A glutamate in a loop near the C-terminus stands out from the hydrophobic residues on either side of it, offering a binder polar and nonpolar contacts in one short stretch. It belongs to the target, a ParB/Sulfiredoxin domain-containing protein from Gammaproteobacteria, and the binder is a nanobody. All structures and binding effects here are computed predictions, not experimental results.

Target sequence: MYRLELINTDVIQVTEEHIQERVNWLEDKIKKEELWRVPLLLECNTFAIMDGHHRYEVAKRLGLKRVPAILLSYNSKNVQVTSWRNEFIINKDIVLEYISQKKMFPHKTTKHLITPYPKEIEIPLSFLY

Starting nanobody: DVQLVESGGGLVQAGGSLRLSCAASGFTLSDYSMYWGRQAPGKGREWVSGILKNGLIIVYASSVKGRFTISRDNAKNTLYLQMNNLKPEDTALYYCAKLETSGQGNFYWGQGTQVTVSS

A model of the two together, with the target as the first chain:
């Protein structure tokens, strides 16, 4: 199915702004459980985030050196992208252009549909430092 | 009922090797992420190694990486920990663990097997 990998946090490219309150809530949840359950979804060549911007921010706050991730291609039929916002036209070409230019979207702009959605994992945080 | 039974512990001199076993019953071991933990006298329990249910991801604590190897035998429903180049600081009660499905990170732990490494 999907291949899970541990990816160095330093190589991951942020593509969208995050919501601070959501990061705070998620950080508290992850710290309480001491488990990482949901892998990031990353573009396979650039490690640009398709899904998991808030989880990535938590990883940075916790000082994790690695995060569990699934590497995907926009060329795959498993990946579709559209817009959360009426004023933006979002497609794979536009997202790839932003990635190449190291540009960021405003929060809640790109909507990635990954089919089938990856199953949860169970990795204690101590393994990710 | 879920049961995890560890064995293979003992007394060994520094530099030696031991192979721990964890016999699982009441569930199919390969359907779950499985872990080894240990607890030294007077210390808290710490994670040693894990193998995720898909079998493709294996993790180690930095203190044992390169010396310990986690594996499983699905036909015997058994988890293993091969421990090489043992050090006195590896002395601990070793447990295997299965993650429960609750959202609070609860683990089902075995009874443990004692490993004692003498200098």
């Amino acid at each position: 199915m999907y291949r899970l990998e541990l990816i160095n946090t330093d190589v991951i490219q942020v593509t969208e702004e995050h919501i601070q309150e959501r990061v705070n809530w998620l950080e508290d949840k992850i710290k309480k459980e001491e488990l990482w359950r949901v892998p990031l979804l990353l573009e396979c060549n650039t490690f640009a985030i398709m899904d998991g911007h808030h989880r990535y921010e938590v990883a940075k706050r916790l000082g994790l050196k690695r995060v569990p991730a699934i590497l995907l291609s926009y060329n795959s039929k498993n990946v579709q992208v559209t817009s959360w916002r009426n004023e933006f036209i979002i497609n794979k070409d536009i997202v790839l252009e932003y990635i190449s230019q190291k540009k960021m979207f405003p929060h809640k702009t790109t909507k990635h549909l990954i089919t089938p959605y990856p199953k949860e994992i169970e990795i204690p945080l101590s393994f990710l430092y | 009922d879920v049961q995890l039974v560890e064995s293979g512990g003992g007394l060994v001199q520094a530099g030696g090797s031991l192979r721990l076993s964890c016999a699982a019953s009441g569930f199919t071991l390969s359907d779950y992420s499985m872990y080894w933990g240990r607890q030294a006298p007077g210390k808290g329990r710490e994670w040693v190694s894990g193998i995720l249910k898909n079998g493709l991801i294996i993790v180690y604590a930095s203190s044992v990486k390169g010396r310990f190897t986690i594996s499983r035998d699905n036909a015997k429903n058994t988890l293993y920990l091969q421990m090489n180049n043992l050090k006195p600081e590896d002395t601990a009660l070793y447990y295997c663990a299965k993650l429960e499905t609750s959202g609070q990170g609860n683990f089902y732990w075995g009874q443990g097997t004692q490993v004692t490494v003498s200098s």

Numbering runs sequentially along each chain and follows no antibody scheme. That glutamate is target Glu122, and in the starting model the nanobody's CDR1 hydrogen-bonds to it through Ser33 and to its backbone through Tyr35. Framework Trp47 lies against target Pro124 and Phe127, CDR2 reaches the target's N-terminal segment, and CDR3 meets the loop carrying target Leu35. Each variant is built on the working design, meaning the best one so far, and is compared with it. All mutations are in the nanobody.

The first variant makes two CDR3 mutations, Leu99→Tyr and Phe107→Asn. Both original residues rest on target Leu35, and Leu99 also touches target Glu122. Predicted affinity falls steeply, and the variant has no reliable modelled pose. Tyrosine may be too bulky at 99, or asparagine too small and polar to replace a ring against leucine.

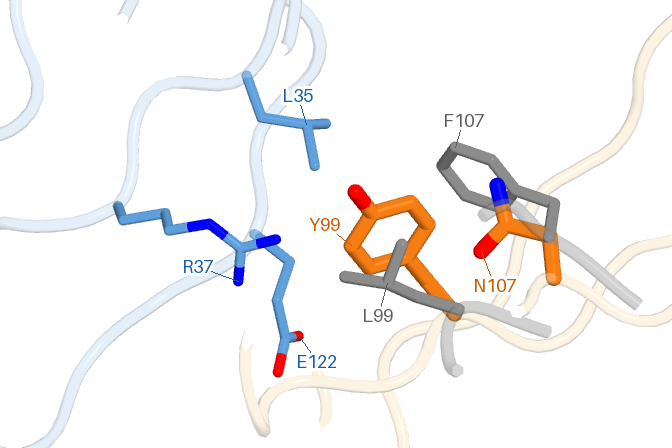
Leu99→Tyr and Phe107→Asn are overlaid on the earlier pose, with old side chains gray, new ones orange, and target Leu35, Arg37 and Glu122 blue. Throughout, dashed lines are the polar contacts of just the one model drawn; the text goes by what most predictions agree on, which may be fewer bonds.

Val59→Ala shortens a CDR2 residue that contacts target Phe127, while Gly103→Leu adds a side chain where CDR3 grazes target Arg37. The pair lowers predicted affinity and leaves the binding geometry uncertain. Losing valine's hydrophobic surface is a plausible cause, though the two effects cannot be separated.

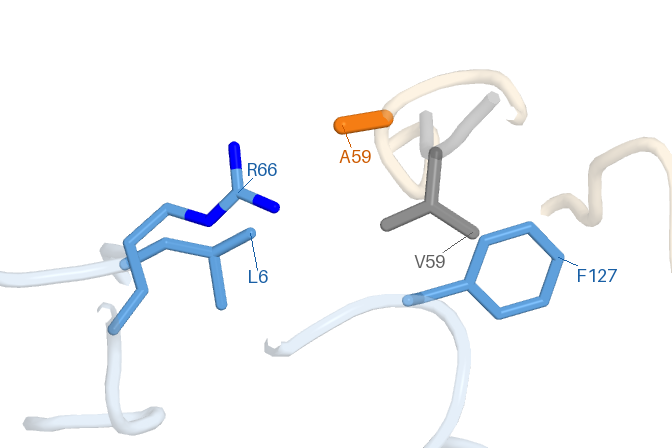
Val59→Ala is placed on the earlier pose beside target Leu6, Arg66 and Phe127.

Another variant combines Ser33→Tyr, Tyr35→Phe, Gly50→Ile and Phe107→Tyr. Ser33 and Tyr35 supply the hydrogen bonds to target Glu122, Gly50 in CDR2 brushes target Phe127, and Phe107 sits on target Leu35. The fall in predicted affinity is large, with no dependable pose. Phenylalanine lacks the hydroxyl that Tyr35 offers the target backbone, and the added bulk at 33 and 50 could crowd the interface.

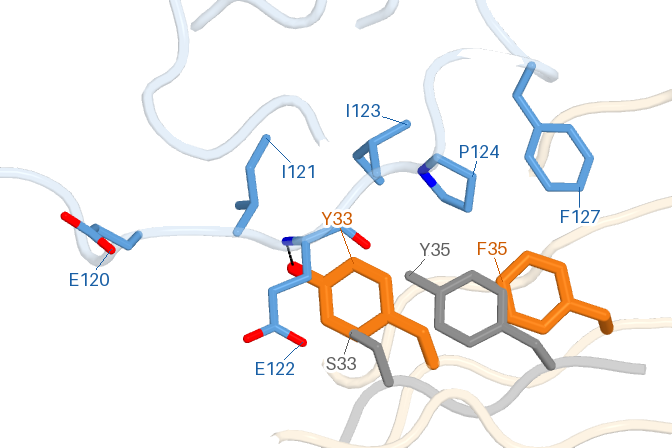
Tyr35→Phe and Ser33→Tyr appear with target Glu120 through Pro124 and Phe127.

Tyr35→Thr comes paired with Gly103→His. Besides its hydrogen bond, Tyr35 lays its ring against target Pro124 and Phe127, whereas Gly103 only skims target Arg37. Predicted affinity drops sharply, and the new contacts cannot be assigned. Threonine has a hydroxyl too, but is probably too short to do either of tyrosine's jobs.

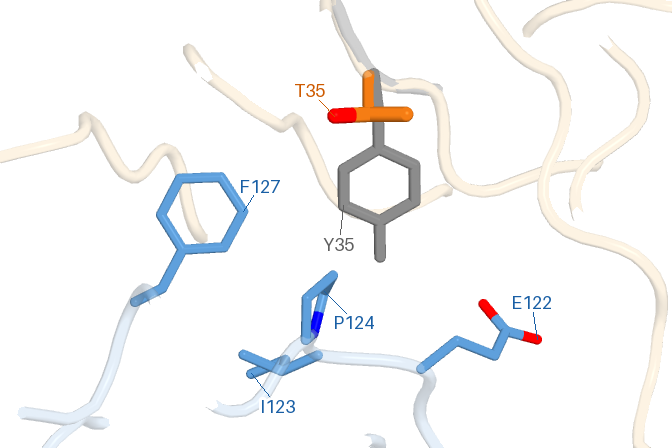
Tyr35→Thr is superimposed on the earlier pose near target Glu122, Pro124 and Phe127.

Val59→Tyr, Ser102→Tyr, Gly103→Trp and Gly105→Leu all add bulk, the last three in CDR3. Val59 touches target Phe127, Ser102 has no steady partner, and both glycines graze target Arg37, with Gly105 also near target Leu35. Together they cut predicted affinity heavily. No convincing pose emerges, but so many large groups may not fit, and replacing both glycines restricts the shapes the loop can take.

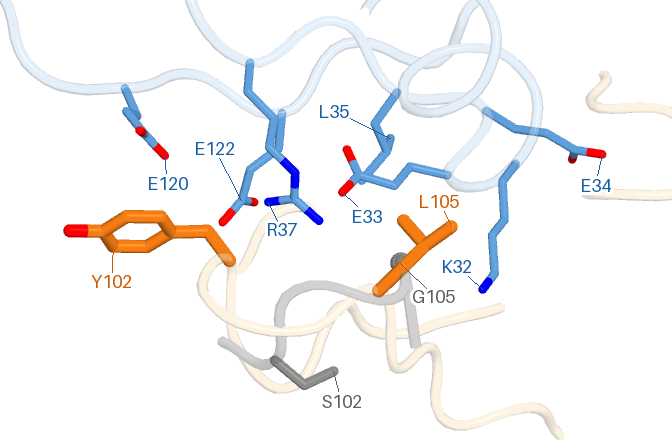
Gly105→Leu and Ser102→Tyr are shown with target Lys32 through Leu35, Arg37 and Glu122.

Within CDR2, Lys53→Val removes a positive charge at the fringe of target Glu120 and Glu122, and Val59→Ile lengthens the side chain against target Phe127. Predicted affinity falls, and the nanobody's placement is unclear. The lysine may provide useful attraction to the glutamates, or position 59 may have little room to spare.

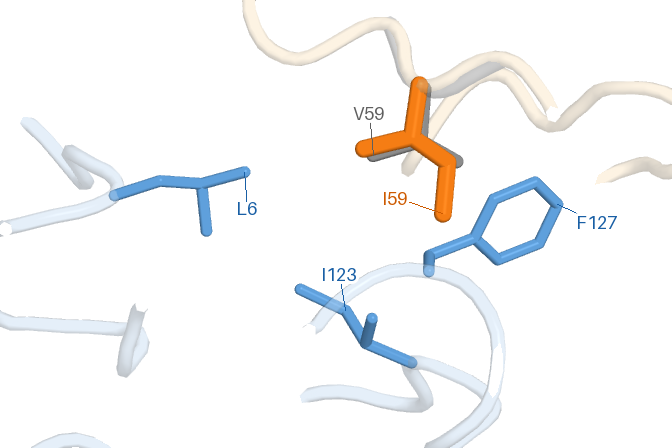
Val59→Ile is laid onto the earlier pose with target Leu6, Ile123 and Phe127.

Tyr35→Gly takes away the side chain that meets target Glu122, Pro124 and Phe127, and Gln104→Tyr replaces a CDR3 residue in light contact with target Glu33 and Arg37. This variant falls far below the working design in predicted affinity and lacks a trustworthy pose. All three variants that replace Tyr35 fare badly, which suggests that it matters, although each carries other mutations.

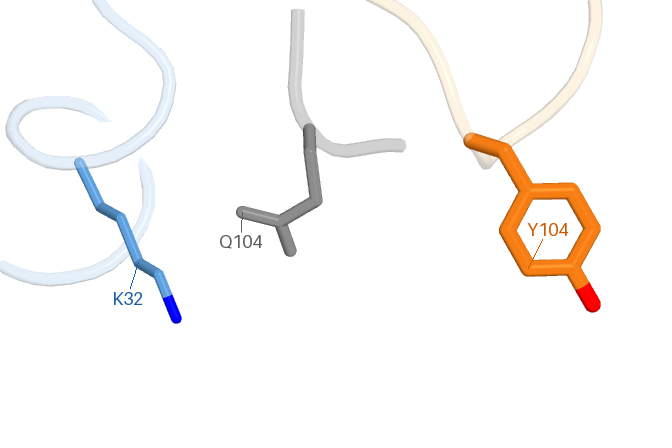
Gln104→Tyr is overlaid on the earlier pose next to target Lys32.

Ile57→Val and Ile58→Thr in CDR2 join Gly105→Val and Phe107→Leu in CDR3. Ile57 lies on target Leu4 and Glu5, Ile58 has no lasting contact, Gly105 skims target Leu35 and Arg37, and Phe107 rests on that same leucine. Predicted affinity rises, and all four mutations enter the working design.

The nanobody shifts on the target. Val105 now packs against target Glu34 and Leu35, Leu107 meets target Phe127, and Val57 keeps target Leu4, which Thr58 just reaches. Framework Lys65 gains a salt bridge to target Glu5, and Trp47 trades target Pro124 for Leu6. Nanobody Leu52 and Val59 lose target Ile123 and Phe127, respectively. A modest side chain at 105 and the new charge pair could both help, but the credit belongs to the whole set.

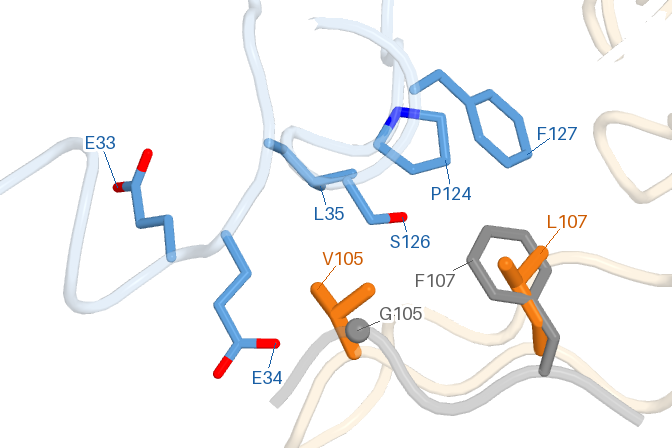
Gly105→Val and Phe107→Leu are shown near target Glu34, Leu35, Pro124 and Phe127, with the old binder laid onto the new pose.

In this pose Lys53 forms a salt bridge with target Glu122, and Thr101 in CDR3 touches target Leu35. Mutating them, Lys53→His and Thr101→Gly, brings a large fall in predicted affinity and no settled pose. Histidine is shorter and mostly neutral, so it probably cannot keep the salt bridge, while glycine gives up packing and may loosen the loop.

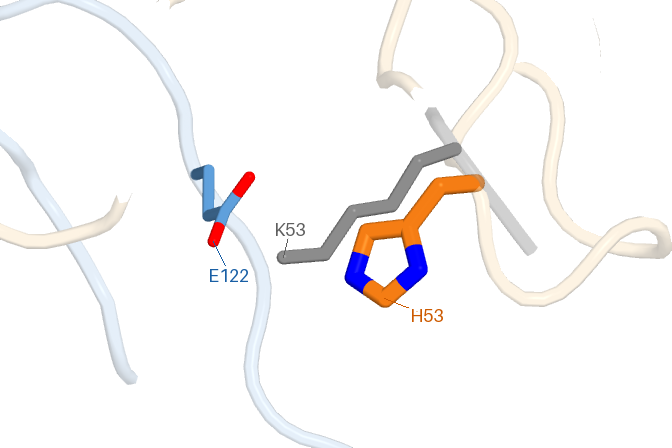
Lys53→His is drawn beside target Glu122.

Val57→Gln and Val105→Ala replace two valines, the first against target Leu4 and the second against target Glu34 and Leu35. Predicted affinity goes up, making this the working design. Both new residues keep those contacts. Ala105 also forms a backbone-to-backbone hydrogen bond with target Glu33, and neighboring Gln104 now packs against and hydrogen-bonds to target Glu34. Alanine may be large enough to pack yet small enough to let the backbones approach, though Gln57 could also contribute.

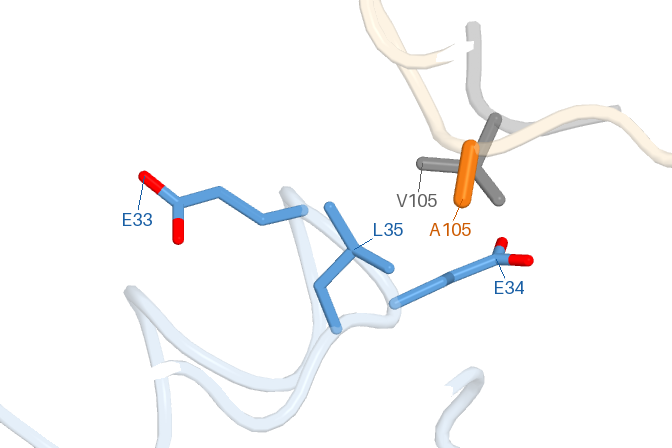
Val105→Ala faces target Glu33, Glu34 and Leu35.

Val59→Ala and Gln104→Ser shorten two side chains. By now Val59 sits among target Leu4, Leu6 and Ile123, while Gln104 holds target Glu34. Predicted affinity falls a long way. Of the three hydrophobic partners, Ala59 retains only Leu4. Ser104 merely brushes target Leu35, and Ala105 loses its backbone bond. Both patches seem to loosen, and new contacts elsewhere, including nanobody Trp109 on target Phe127, do not compensate.

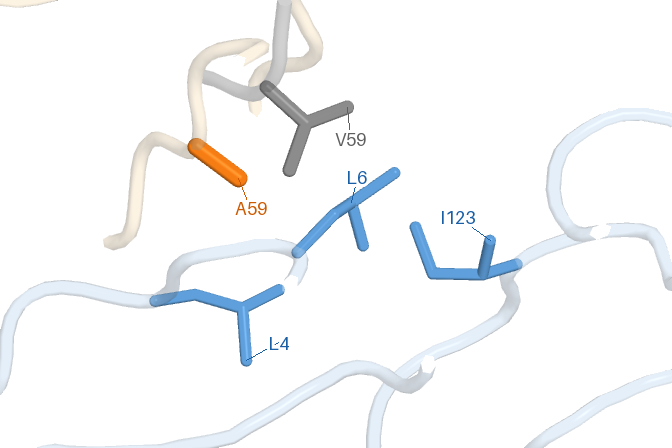
Val59→Ala is shown among target Leu4, Leu6 and Ile123.

The next variant carries Gln57→Tyr, Thr58→Phe, Val59→Ser and Thr101→His. Gln57 contacts target Leu4, Thr58 grazes it, Val59 occupies the hydrophobic cluster around it, and Thr101 touches target Leu35 and Glu122. The result is a fall in predicted affinity. Tyr57 spreads over target Tyr2, Leu4, Lys119 and Ile121 and hydrogen-bonds to the backbone of that lysine. However, Ser59 loses target Leu6 and Ile123, and His101 loses target Glu122. The packing given up may be worth more than tyrosine's broad new footprint.

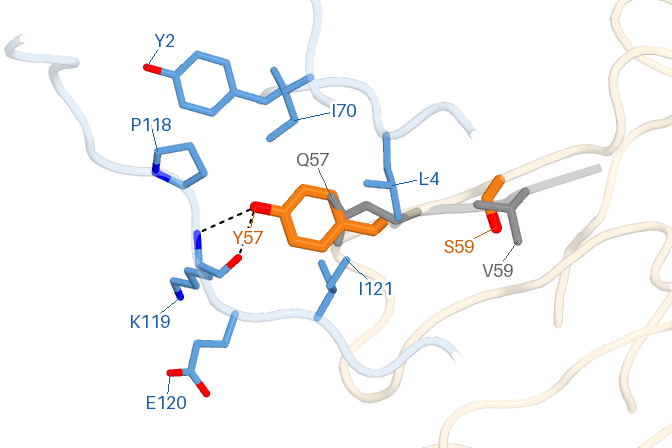
Gln57→Tyr and Val59→Ser appear with target Tyr2, Leu4, Lys119 and Ile121.

Ser33→Thr and Gln104→Tyr alter the residues that hydrogen-bond to target Glu122 and Glu34, respectively. Predicted affinity declines. Thr33 preserves its bond, but Tyr104 leaves target Glu34 to lie against target Glu33. In CDR2, Gln57 and Val59 lose target Leu4 and Leu6, respectively, so either larger residue may be nudging the nanobody out of position.

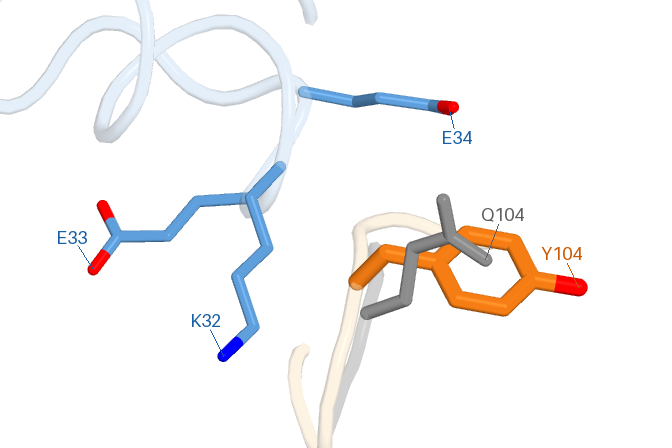
Gln104→Tyr is drawn with target Lys32, Glu33 and Glu34.

Thr58→Ile restores the starting residue at the edge of target Leu4, and Leu99→Gln puts an amide where leucine contacts target Leu35, Glu122 and Pro124. Predicted affinity plunges, with no credible pose to inspect. Position 99 is the likelier cause, since it is more deeply engaged and burying an unpaired amide is costly.

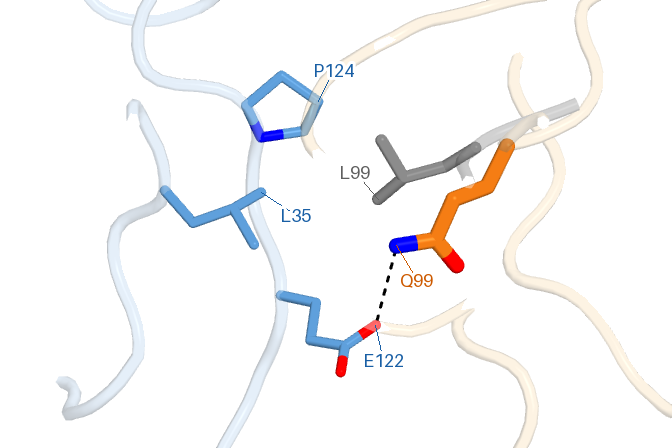
Leu99→Gln is shown with target Leu35, Glu122 and Pro124.

Ser33→Tyr and Leu99→His bring rings to two positions facing target Glu122, where serine hydrogen-bonds and leucine packs. A steep fall in predicted affinity follows, and the complex is poorly defined. The space around the glutamate may be too tight for these rigid side chains.

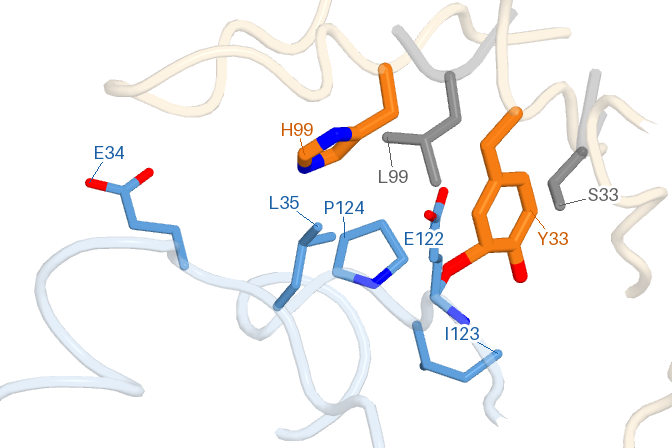
Leu99→His and Ser33→Tyr appear near target Leu35, Glu122 and Pro124.

Ser33→Gly, Leu52→Ile, Leu99→Ile and Gln104→Met span all three CDRs. Ser33 and Gln104 bond to target Glu122 and Glu34, Leu52 touches target Ile121, and Leu99 bridges target Leu35, Glu122 and Pro124. Predicted affinity is much lower, and no firm pose is found. Glycine and methionine cannot reproduce the polar side-chain bonds, which may explain it. Isoleucine also branches closer to the backbone than leucine, so those swaps need not be harmless.

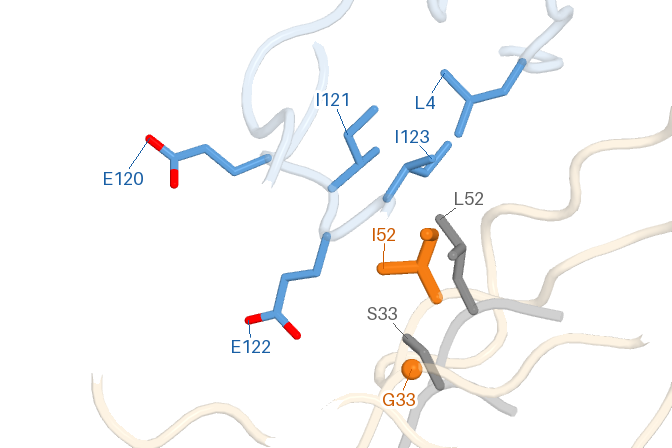
Leu52→Ile and Ser33→Gly are drawn with target Leu4 and Glu120 through Ile123.

Gly103→Leu is tried again, this time with Leu107→Phe. In the working design Gly103 has no steady contact, and Leu107 rests on target Phe127. Predicted affinity rises, and both mutations are kept. Phe107 settles on target Pro124, Leu103 and Ser102 use their backbones to hydrogen-bond to target Arg37, and Ser102 also bonds to target Glu122. Gln104 moves from target Glu34 to Glu33, and Thr101 lets go of target Leu35.

Since Leu103 acts through its backbone, any benefit from it may come from shaping CDR3. The same mutation was part of a losing variant alongside Val59→Ala, so its companion mutation or the surrounding sequence probably matters.

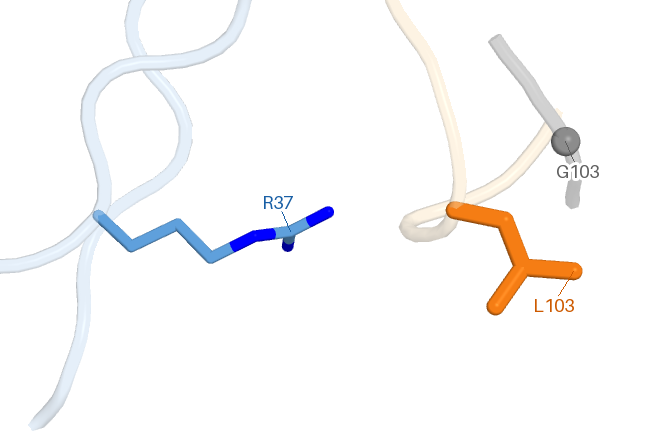
Gly103→Leu is shown beside target Arg37.

That variant is the best of the series, with a confidently modelled interface and predicted affinity far above the start. Its net mutations are Ile57→Gln, Ile58→Thr, Gly103→Leu and Gly105→Ala, since position 107 has returned to phenylalanine.

Final nanobody: DVQLVESGGGLVQAGGSLRLSCAASGFTLSDYSMYWGRQAPGKGREWVSGILKNGLQTVYASSVKGRFTISRDNAKNTLYLQMNNLKPEDTALYYCAKLETSLQANFYWGQGTQVTVSS

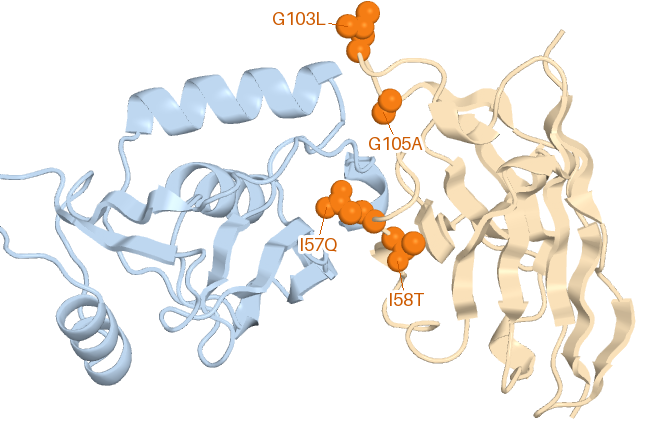
The whole final complex has the target in pale blue and the nanobody in pale orange, with side chains that differ from the start as orange spheres.

The predictions favor a binder that gives target Glu122 hydrogen-bond partners and covers the hydrophobic surface around it. In the nanobody, that means small serines at 33 and 102, and a tyrosine at 35 that bonds to the target backbone while its ring joins Trp47 on target Pro124 and Phe127. Phe107 adds to the cover on that proline. Medium aliphatic residues suit the neighboring patches, with Leu99 between target Leu35 and Glu122, and Val59 among target Leu4, Leu6, Ile123 and Phe127. Lys65 supplies a positive charge for target Glu5.

Along target Lys32 to Arg37, the models favor a CDR3 close enough for backbone hydrogen bonds, with Leu103, a polar Gln104 and a small Ala105. Every variant changes several residues, so preferences at single positions remain inferences. With that caution, the predictions argue against replacing the nanobody's Ser33, Tyr35, Leu99 or Gln104, resizing Val59, removing the charge of Lys53, or loading CDR3 with several bulky side chains at once.